The target is an Ig-like domain-containing protein from Microbacterium.

Target sequence: MLRALDPAESPASDAYRVPWHVDRDDPAHPLIVNESPDALTYVRIHVADGDHAPDRESWGRMGPGESRELCLCGCDLDDTTVTITWFRADGELEWAWAFVL

Starting nanobody (VHH), numbered sequentially along the chain: QVQLVESGGGLVQAGGSLRLSCAASGRTSKFLFMAWFRQAPGKEREFVAAVIRFAPNKYADSVKGRFTISRDNAKNTVFLQMNSLKPEDTAVYYCAAGRELGMNITTSDAEYWGQGTQVTVSS

In silico complex, binder last:
């Protein structure tokens, strides 16, 4: 279950399932899939790699079932953290979700 | 396979201290976070504290200033130093770890769990 970026009480949360699936078959090129039934908007990818400043990519709108490949070329995968931020199609709250490879 | 093993629980008087340890084995270099949760009798499991790669440690409001989480990077071991313990801290404390995390840390984020260690704080 996800929570919005603003702080929320632990026992009270929106029942919003994580929309993302990460296919790690090739960890240098993970496939990121919107597995939810909803379009996600203003999707941004933030890549942090050790001491380097985070890179950011704008992916825009991703419809249900849409996937995109993220190239982590040149990254040290053991030191890489990826953060996805997005909005729900009719929402004003920005959501965040992070993963490692 | 990944295993998490907690230790350090016990009985302590209110105002006392305990230090919990969680040792991770297996593919431990792949965690985004390691965390402590706790579950008091009749209550739901709740977040206590976490170490997160490349982010500040995170604490539940109820334990801020009293508990300190730390990590031994070389051994992939996480510690929870619990000071100024209160009877309401009585619970089974669970170590958890995972590769994926949202803004708030919940039980659904954890891929791996330890067996738990009992902490009992008497008045």
């Amino acid at each position: 279950m996800l929570r919005a970026l603003d702080p929320a009480e632990s026992p009270a949360s929106d029942a919003y399932r994580v929309p993302w699936h990460v296919d790690r078959d090739d960890p240098a090129h993970p496939l990121i899939v919107n597995e939810s039934p909803d379009a996600l908007t203003y999707v941004r990818i933030h890549v942090a790699d050790g001491d380097h400043a985070p890179d950011r990519e704008s992916w825009g709108r991703m419809g249900p079932g849409e996937s995109r490949e993220l190239c982590l070329c040149g990254c040290d995968l053991d030191d890489t953290t990826v953060t996805i931020t997005w909005f729900r199609a009719d929402g004003e709250l920005e959501w965040a979700w992070a993963f490692v490879l | 396979q990944v295993q998490l093993v907690e230790s350090g629980g016990g009985l302590v008087q209110a105002g006392g201290s305990l230090r919990l340890s969680c040792a991770a084995s297996g593919r431990t270099s792949k965690f985004l976070f390691m965390a402590w949760f706790r579950q008091a009798p009749g209550k739901e499991r709740e977040f206590v504290a976490a170490v997160i790669r490349f982010a500040p440690n995170k604490y539940a409001d109820s334990v801020k200033g009293r508990f300190t989480i730390s990590r031994d990077n070389a051994k992939n071991t996480v510690f929870l130093q619990m000071n100024s313990l209160k009877p309401e801290d009585t619970a089974v404390y669970y170590c958890a770890a995972g590769r994926e995390l949202g803004m708030n840390i919940t039980t659904s984020d954890a891929e791996y769990w330890g067996q738990g260690t009992q902490v009992t704080v008497s008045s």

All structures and effects described here are model predictions, and none was measured in an experiment.

## Variant 1: R99K

The CDR3 mutation R99K weakened predicted binding relative to the starting design, the initial reference. R99 had packed against target R24 and V100 and shared a backbone hydrogen bond with V100. With lysine, the complex could not be modelled confidently. Since the charge was unchanged, arginine's broad, flat guanidinium group probably mattered, even beside the like-charged R24.

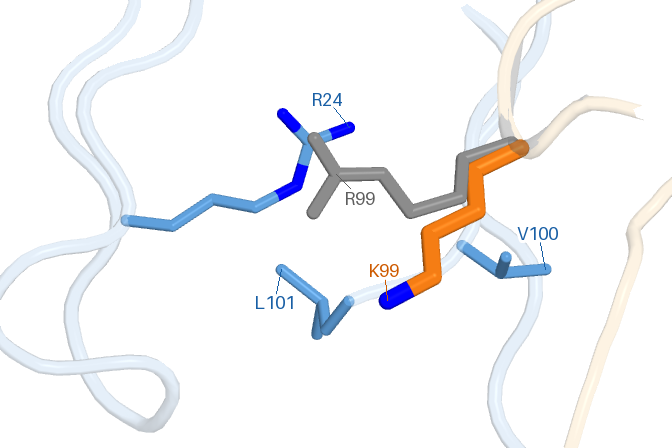
R99K near target R24, V100 and L101, with the old side chain gray, the new one orange and target residues blue. In every panel, a dashed line is a polar contact in that particular model; the text counts only contacts that most of the models share.

## Variant 2: L32F, R99I

Together, L32F in CDR1 and R99I were predicted to be severely damaging. L32 had made hydrophobic contact with target A98 and V100, beside R99. No reliable binding geometry emerged, so a bulky ring at 32, a shorter, branched residue at 99, or both could have been responsible.

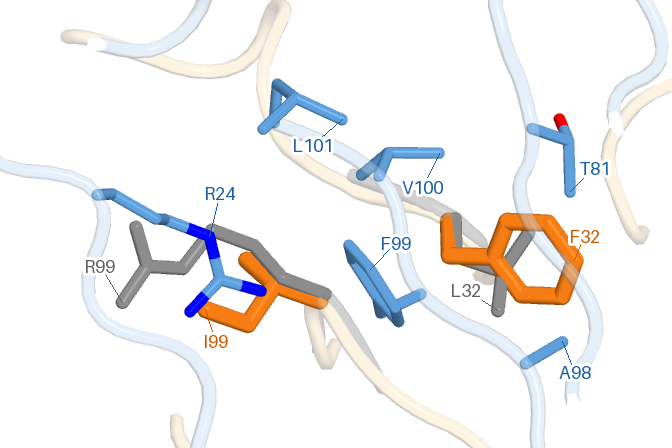
L32F and R99I laid onto the reference pose, near target R24, A98 and V100.

## Variant 3: R53T, E100D

Predicted binding was much weaker with R53T in CDR2 and E100D in CDR3. R53 had formed a salt bridge with target D79 and a hydrogen bond to the D78 backbone. E100 had paired with target R24 while lying against W97 and F99. The variant's placement was uncertain, but threonine lacks the charge and aspartate may lack the reach.

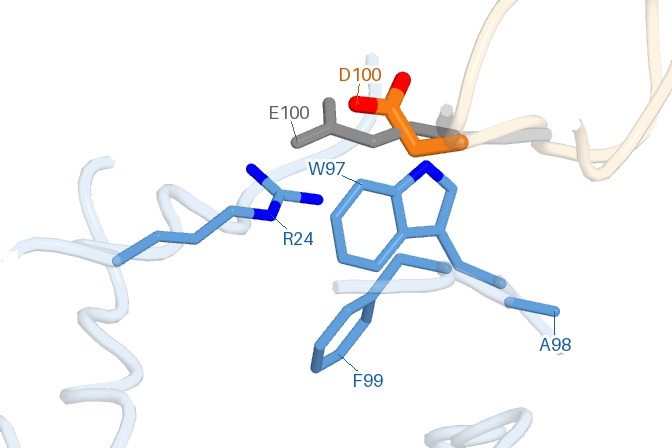
E100D beside target R24, W97 and F99.

## Variant 4: R53H, E100M, G102V

Combining R53H, E100M and G102V was predicted to be highly damaging, and gave no dependable pose. Both salt-bridging residues were replaced, this time with largely uncharged ones. Valine also added bulk in CDR3, where G102 had only grazed target L2, A96 and W97.

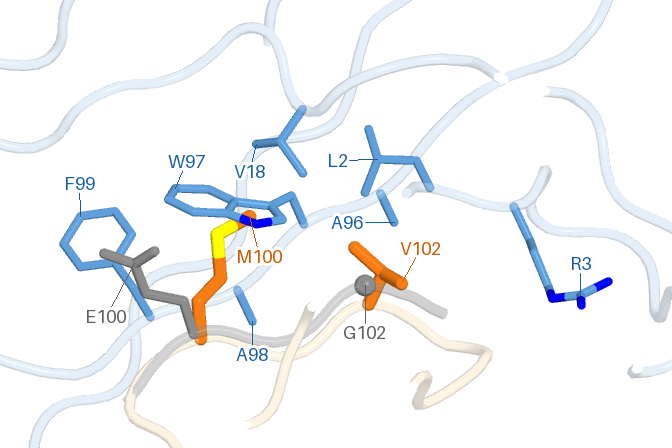
E100M and G102V overlaid on the reference pose, near target L2, A96, W97 and F99.

## Variant 5: F31I, F54G, M103Q

With F31I in CDR1, F54G in CDR2 and M103Q in CDR3, predicted binding was stronger. Q103 packed against target R3 and L5, where methionine had made only glancing contact. Position 31 still just brushed target V100, and glycine at 54 gave up packing on target T81. Elsewhere, binder S29 gained packing and a hydrogen bond with target D78, and K30 hydrogen-bonded to the backbone of target L101. No mutation could be credited alone, and all were carried into the new reference.

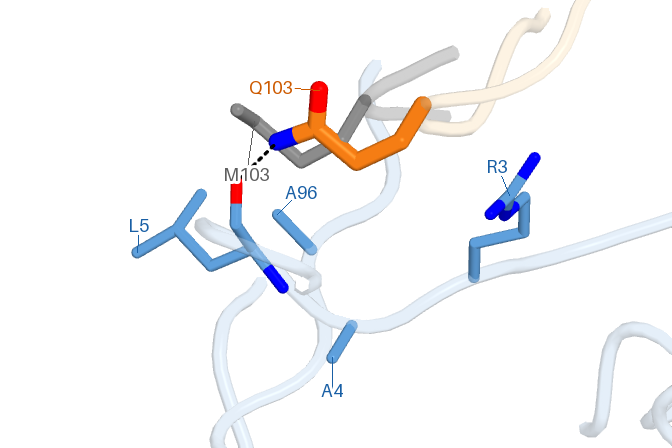
M103Q beside target R3, A4 and L5.

## Variant 6: S29G, R53F, E100L

The set S29G, R53F and E100L made predicted binding far weaker, with no trustworthy pose. Glycine removed the hydroxyl available to target D78, and leucine could not pair with target R24. R53 touched the target only lightly in this reference, so the other losses seemed the likelier causes.

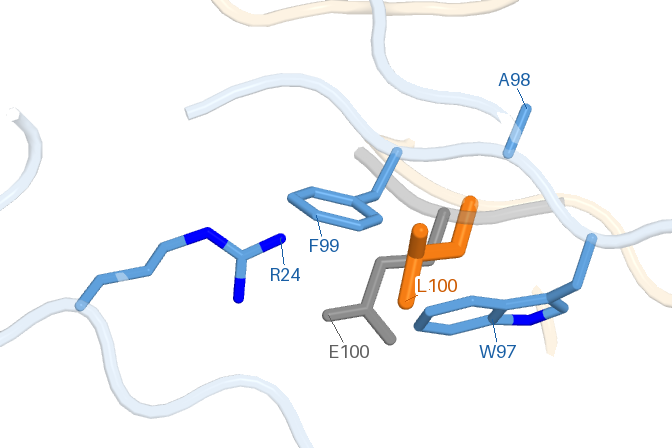
E100L laid onto the reference pose, beside target R24, W97 and F99.

## Variant 7: R53L, G102K

R53L with G102K was predicted to be very damaging, and the nanobody could not be placed reliably. Both original residues had only skimmed the target, so lost contacts explained little. Removing a positive charge near target D78 and D79, or restricting the loop at 102, might have contributed.

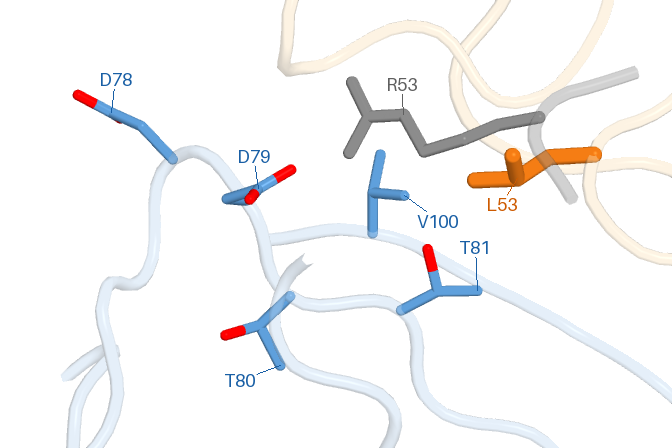
R53L near target D78, D79, T81 and V100.

## Variant 8: R99K, G102Y, S108M

Predicted binding was weaker for the CDR3 combination R99K, G102Y and S108M. The pose shifted, and Y102 hydrogen-bonded to the target Y16 backbone and packed among residues including V18, W86, W95 and W97. However, K99 made only faint contact, M108 made no lasting contact, and the bonds from binder E100 to target R24 and binder S29 to target D78 disappeared. The new aromatic packing apparently did not compensate.

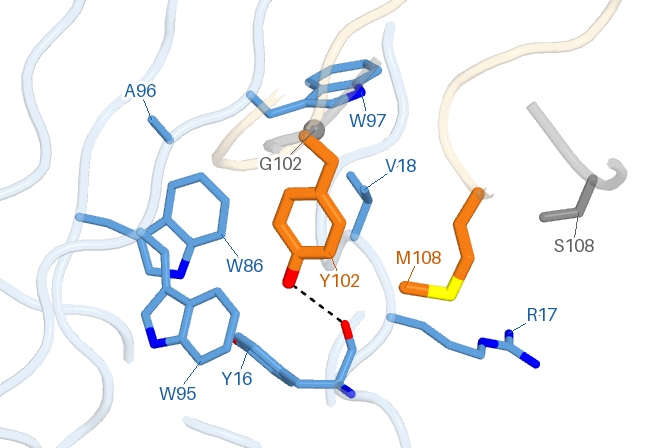
G102Y and S108M, with target Y16, V18, W86, W95 and W97.

## Variant 9: E100L, L101F, D109Y

In CDR3, E100L, L101F and D109Y were jointly predicted to be severely damaging. No credible pose was found. D109 had no stable target contact, whereas binder L101 had shared a backbone hydrogen bond with target A98. Losing E100's salt bridge to target R24 was again a plausible cause, though it was not isolated.

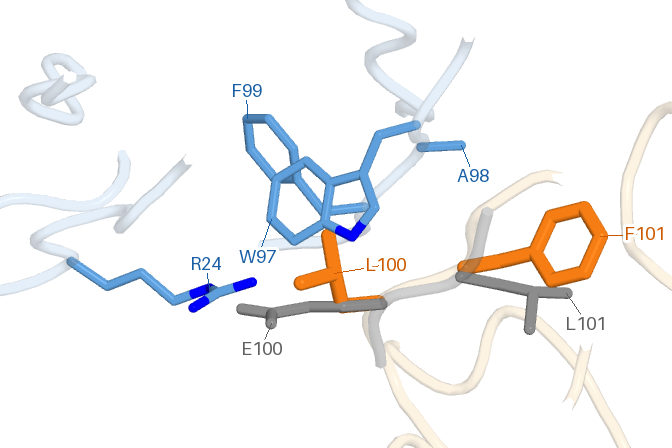
E100L and L101F superimposed on the reference pose, near target R24, W97, A98 and F99.

## Variant 10: K30R

The single CDR1 mutation K30R was predicted to be advantageous. Lysine had hydrogen-bonded to the backbone of target L101. Arginine instead packed against target L77 and L101 and formed a salt bridge with D78. Its longer side chain seemed able to cover the hydrophobic residues while reaching the acid. This variant became the reference.

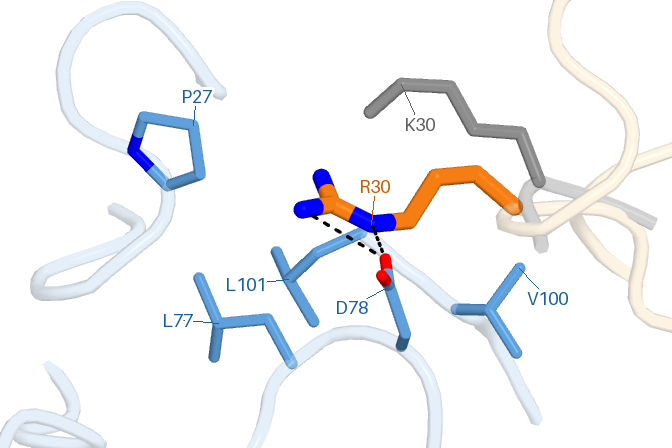
K30R beside target L77, D78 and L101.

## Variant 11: R53S, L101Q, G102P

R53S, L101Q and G102P together gave weaker predicted binding. R53, which in this reference bonded to the target D78 backbone and packed on V100, became a serine without lasting contact. Q101 added interactions with target W97 and A98, while P102 sat clear of the target. The pose moved and R30 lost its packing and salt bridge, which may have outweighed the gains.

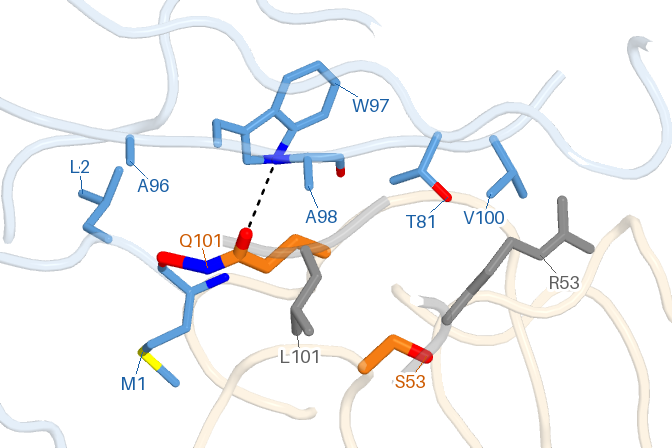
L101Q and R53S, with target T81, W97, A98 and V100.

## Variant 12: R30T, L32A, L101T

Predicted binding was much weaker after R30T, L32A and L101T, and the binding mode was left unresolved. Threonine at 30 could not form a salt bridge with target D78, and alanine at 32 offered less surface to target A98 and V100. Any effect of L101T was inseparable from these.

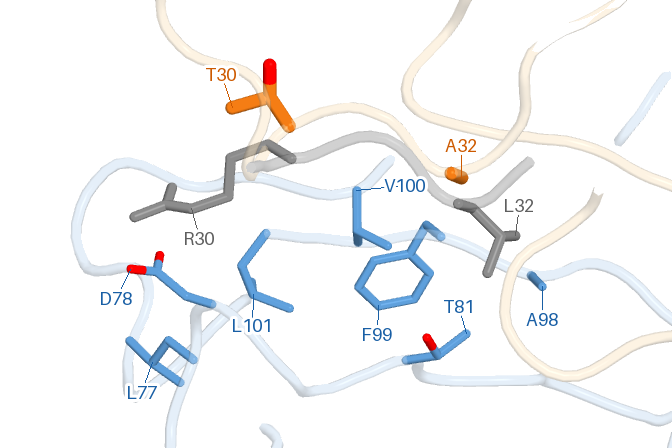
R30T and L32A near target L77, D78, A98 and V100.

## Variant 13: R99V

On its own, R99V was predicted to be strongly damaging, leaving no convincing pose. Valine removed the like-charge pairing with target R24, but was probably too short to reproduce arginine's packing on R24 and V100. As lysine had also fared poorly, the position appeared to need arginine's shape.

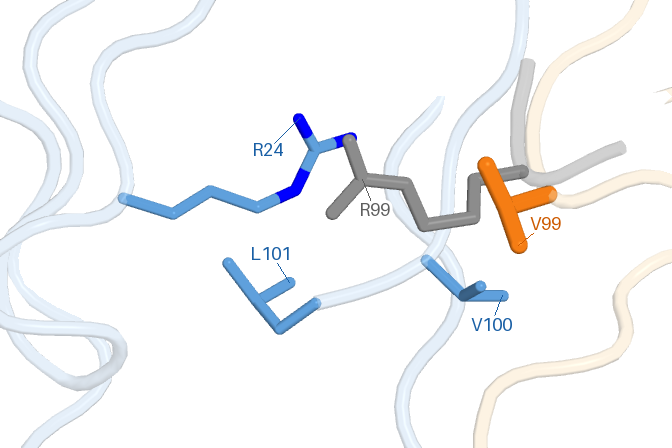
R99V beside target R24, V100 and L101.

## Variant 14: L32M, A55R

L32M with the CDR2 mutation A55R was predicted to be tolerated, with little net change. Flexible methionine preserved the packing on target A98 and V100 and also reached T81. R55 only brushed target A98, where alanine had made no stable contact. The reference was kept.

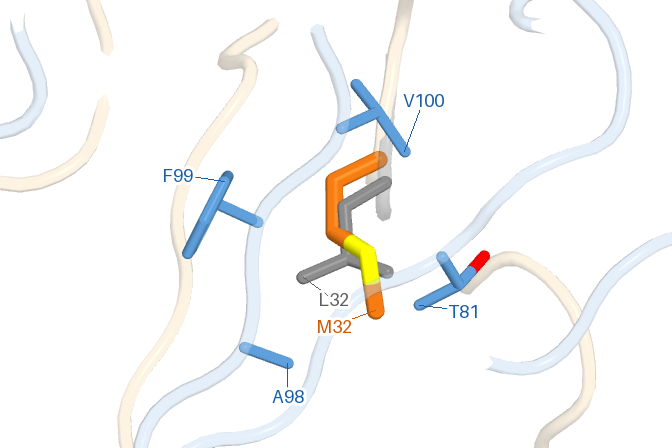
L32M near target T81, A98 and V100.

## Variant 15: A55R, N104D

Pairing A55R with N104D in CDR3 made predicted binding stronger. Aspartate retained asparagine's packing on target R3 and added a salt bridge to it. R55 again made minimal contact, suggesting that N104D drove the gain, although it was not tried alone. Binder K58 came close to the like-charged R3, and R53 lost its hydrogen bond to target D78. Both mutations entered the reference.

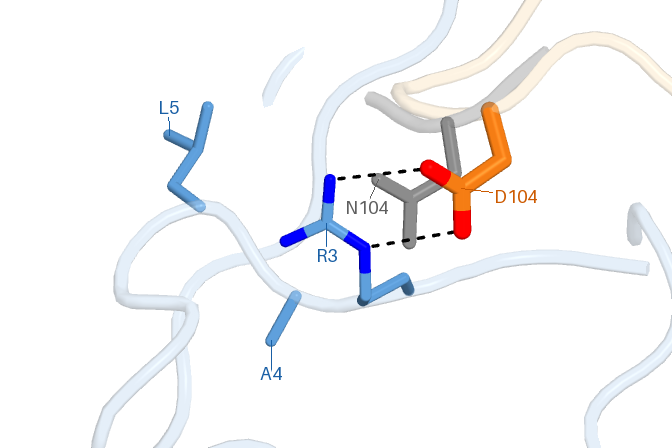
N104D beside target R3, A4 and L5.

## Variant 16: T106S

T106S in CDR3 left predicted binding essentially unchanged. Neither residue engaged the target consistently, so the lost methyl group probably mattered little. The reference retained threonine.

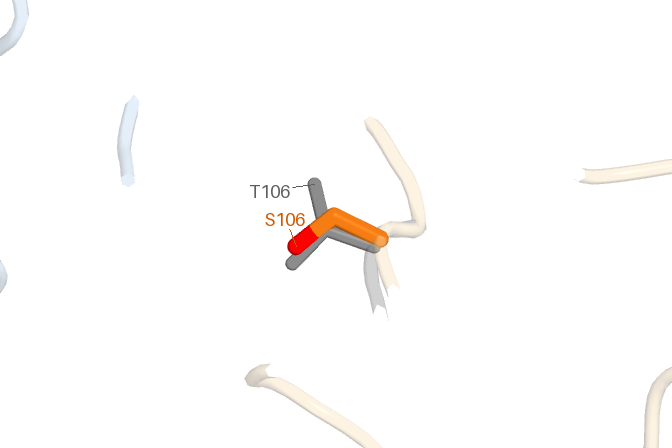
T106S, with no target residue near enough to be drawn.

## Variant 17: L101Q, D104G

The pair L101Q and D104G was predicted to be highly damaging. Q101 kept the backbone hydrogen bond with target A98, but G104 lost both the packing and the salt bridge with target R3. This supported a role for the aspartate, although L101Q could also have contributed.

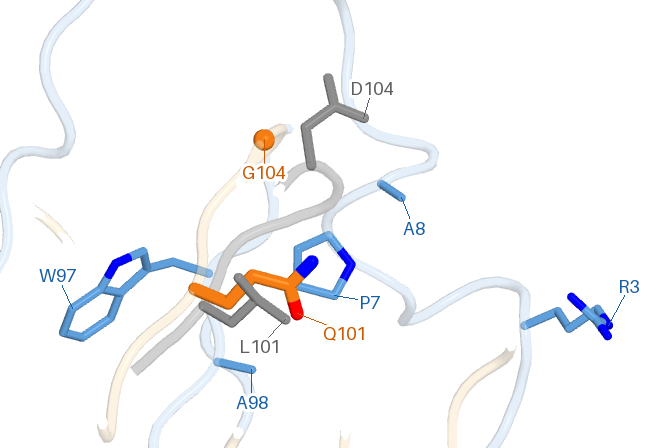
L101Q and D104G, with target R3, W97 and A98.

## Variant 18: L101Q, A110V

Predicted binding was far weaker with L101Q and A110V. The backbone bond to target A98 persisted, and position 110 in CDR3 stayed out of steady contact. R30 lost its packing on target L77, but the contacts did not fully explain so large a drop. Leucine at 101 may have helped shape the loop.

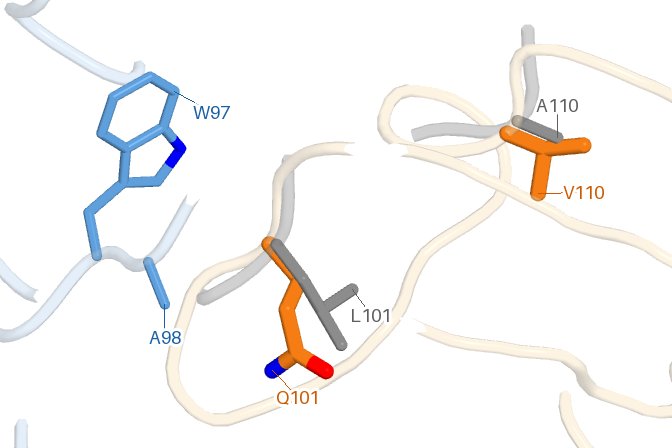
L101Q near target W97 and A98.

## Variant 19: N57T, G102P

N57T in CDR2 together with G102P was predicted to be very damaging. Position 57 made no lasting contact before or after, and P102 merely grazed target M1. In a shifted pose, binder L101 gained contacts with target W97, but R30 no longer packed on target L77, nor D104 on target R3. Rigid proline may have redirected CDR3.

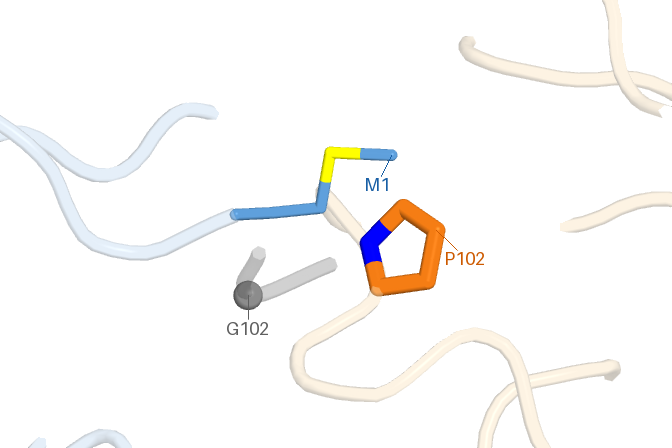
G102P near target M1, with the old binder laid onto the new pose.

## The final design

Variant 15 was the best overall, carrying K30R, F31I, F54G, A55R, M103Q and N104D. Its interface was modelled confidently, and its predicted binding was much stronger than that of the starting design.

Final sequence: QVQLVESGGGLVQAGGSLRLSCAASGRTSRILFMAWFRQAPGKEREFVAAVIRGRPNKYADSVKGRFTISRDNAKNTVFLQMNSLKPEDTAVYYCAAGRELGQDITTSDAEYWGQGTQVTVSS

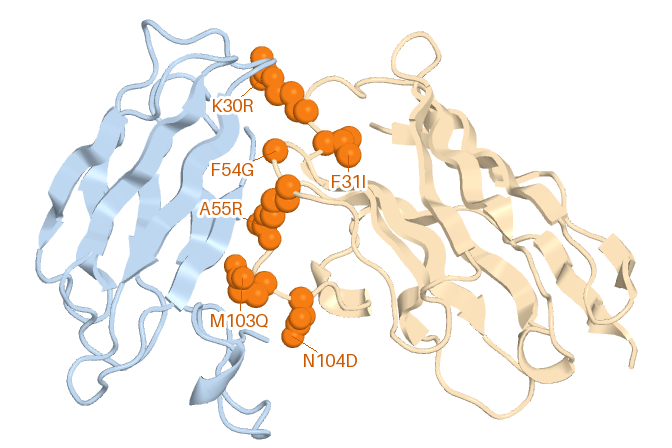
The final complex, with the target pale blue, the binder pale orange and side chains that differ from the start as orange spheres.

## What the predictions favor

The predictions favor a CDR3 that forms backbone hydrogen bonds with target A98 and V100 through binder positions 101 and 99. They favor arginine at 99 for packing, glutamate at 100 to pair with target R24 and lie against W97 and F99, and leucine at 101. Near target R3 and L5, glutamine at 103 and an acidic residue at 104 appear suitable.

In CDR1, serine at 29 and arginine at 30 engage target D78, with the arginine also covering target L77 and L101. Position 32 suits a medium-sized hydrophobic side chain, leucine or methionine, against target A98 and V100.

Replacing R99 is the clearest thing to avoid. Changes to R53, E100, L101 or G102 in the binder also always accompanied weaker predicted binding, though only in combinations. Extra local contacts were not enough when the pose shifted and established interactions with target R24, D78 or R3 were lost.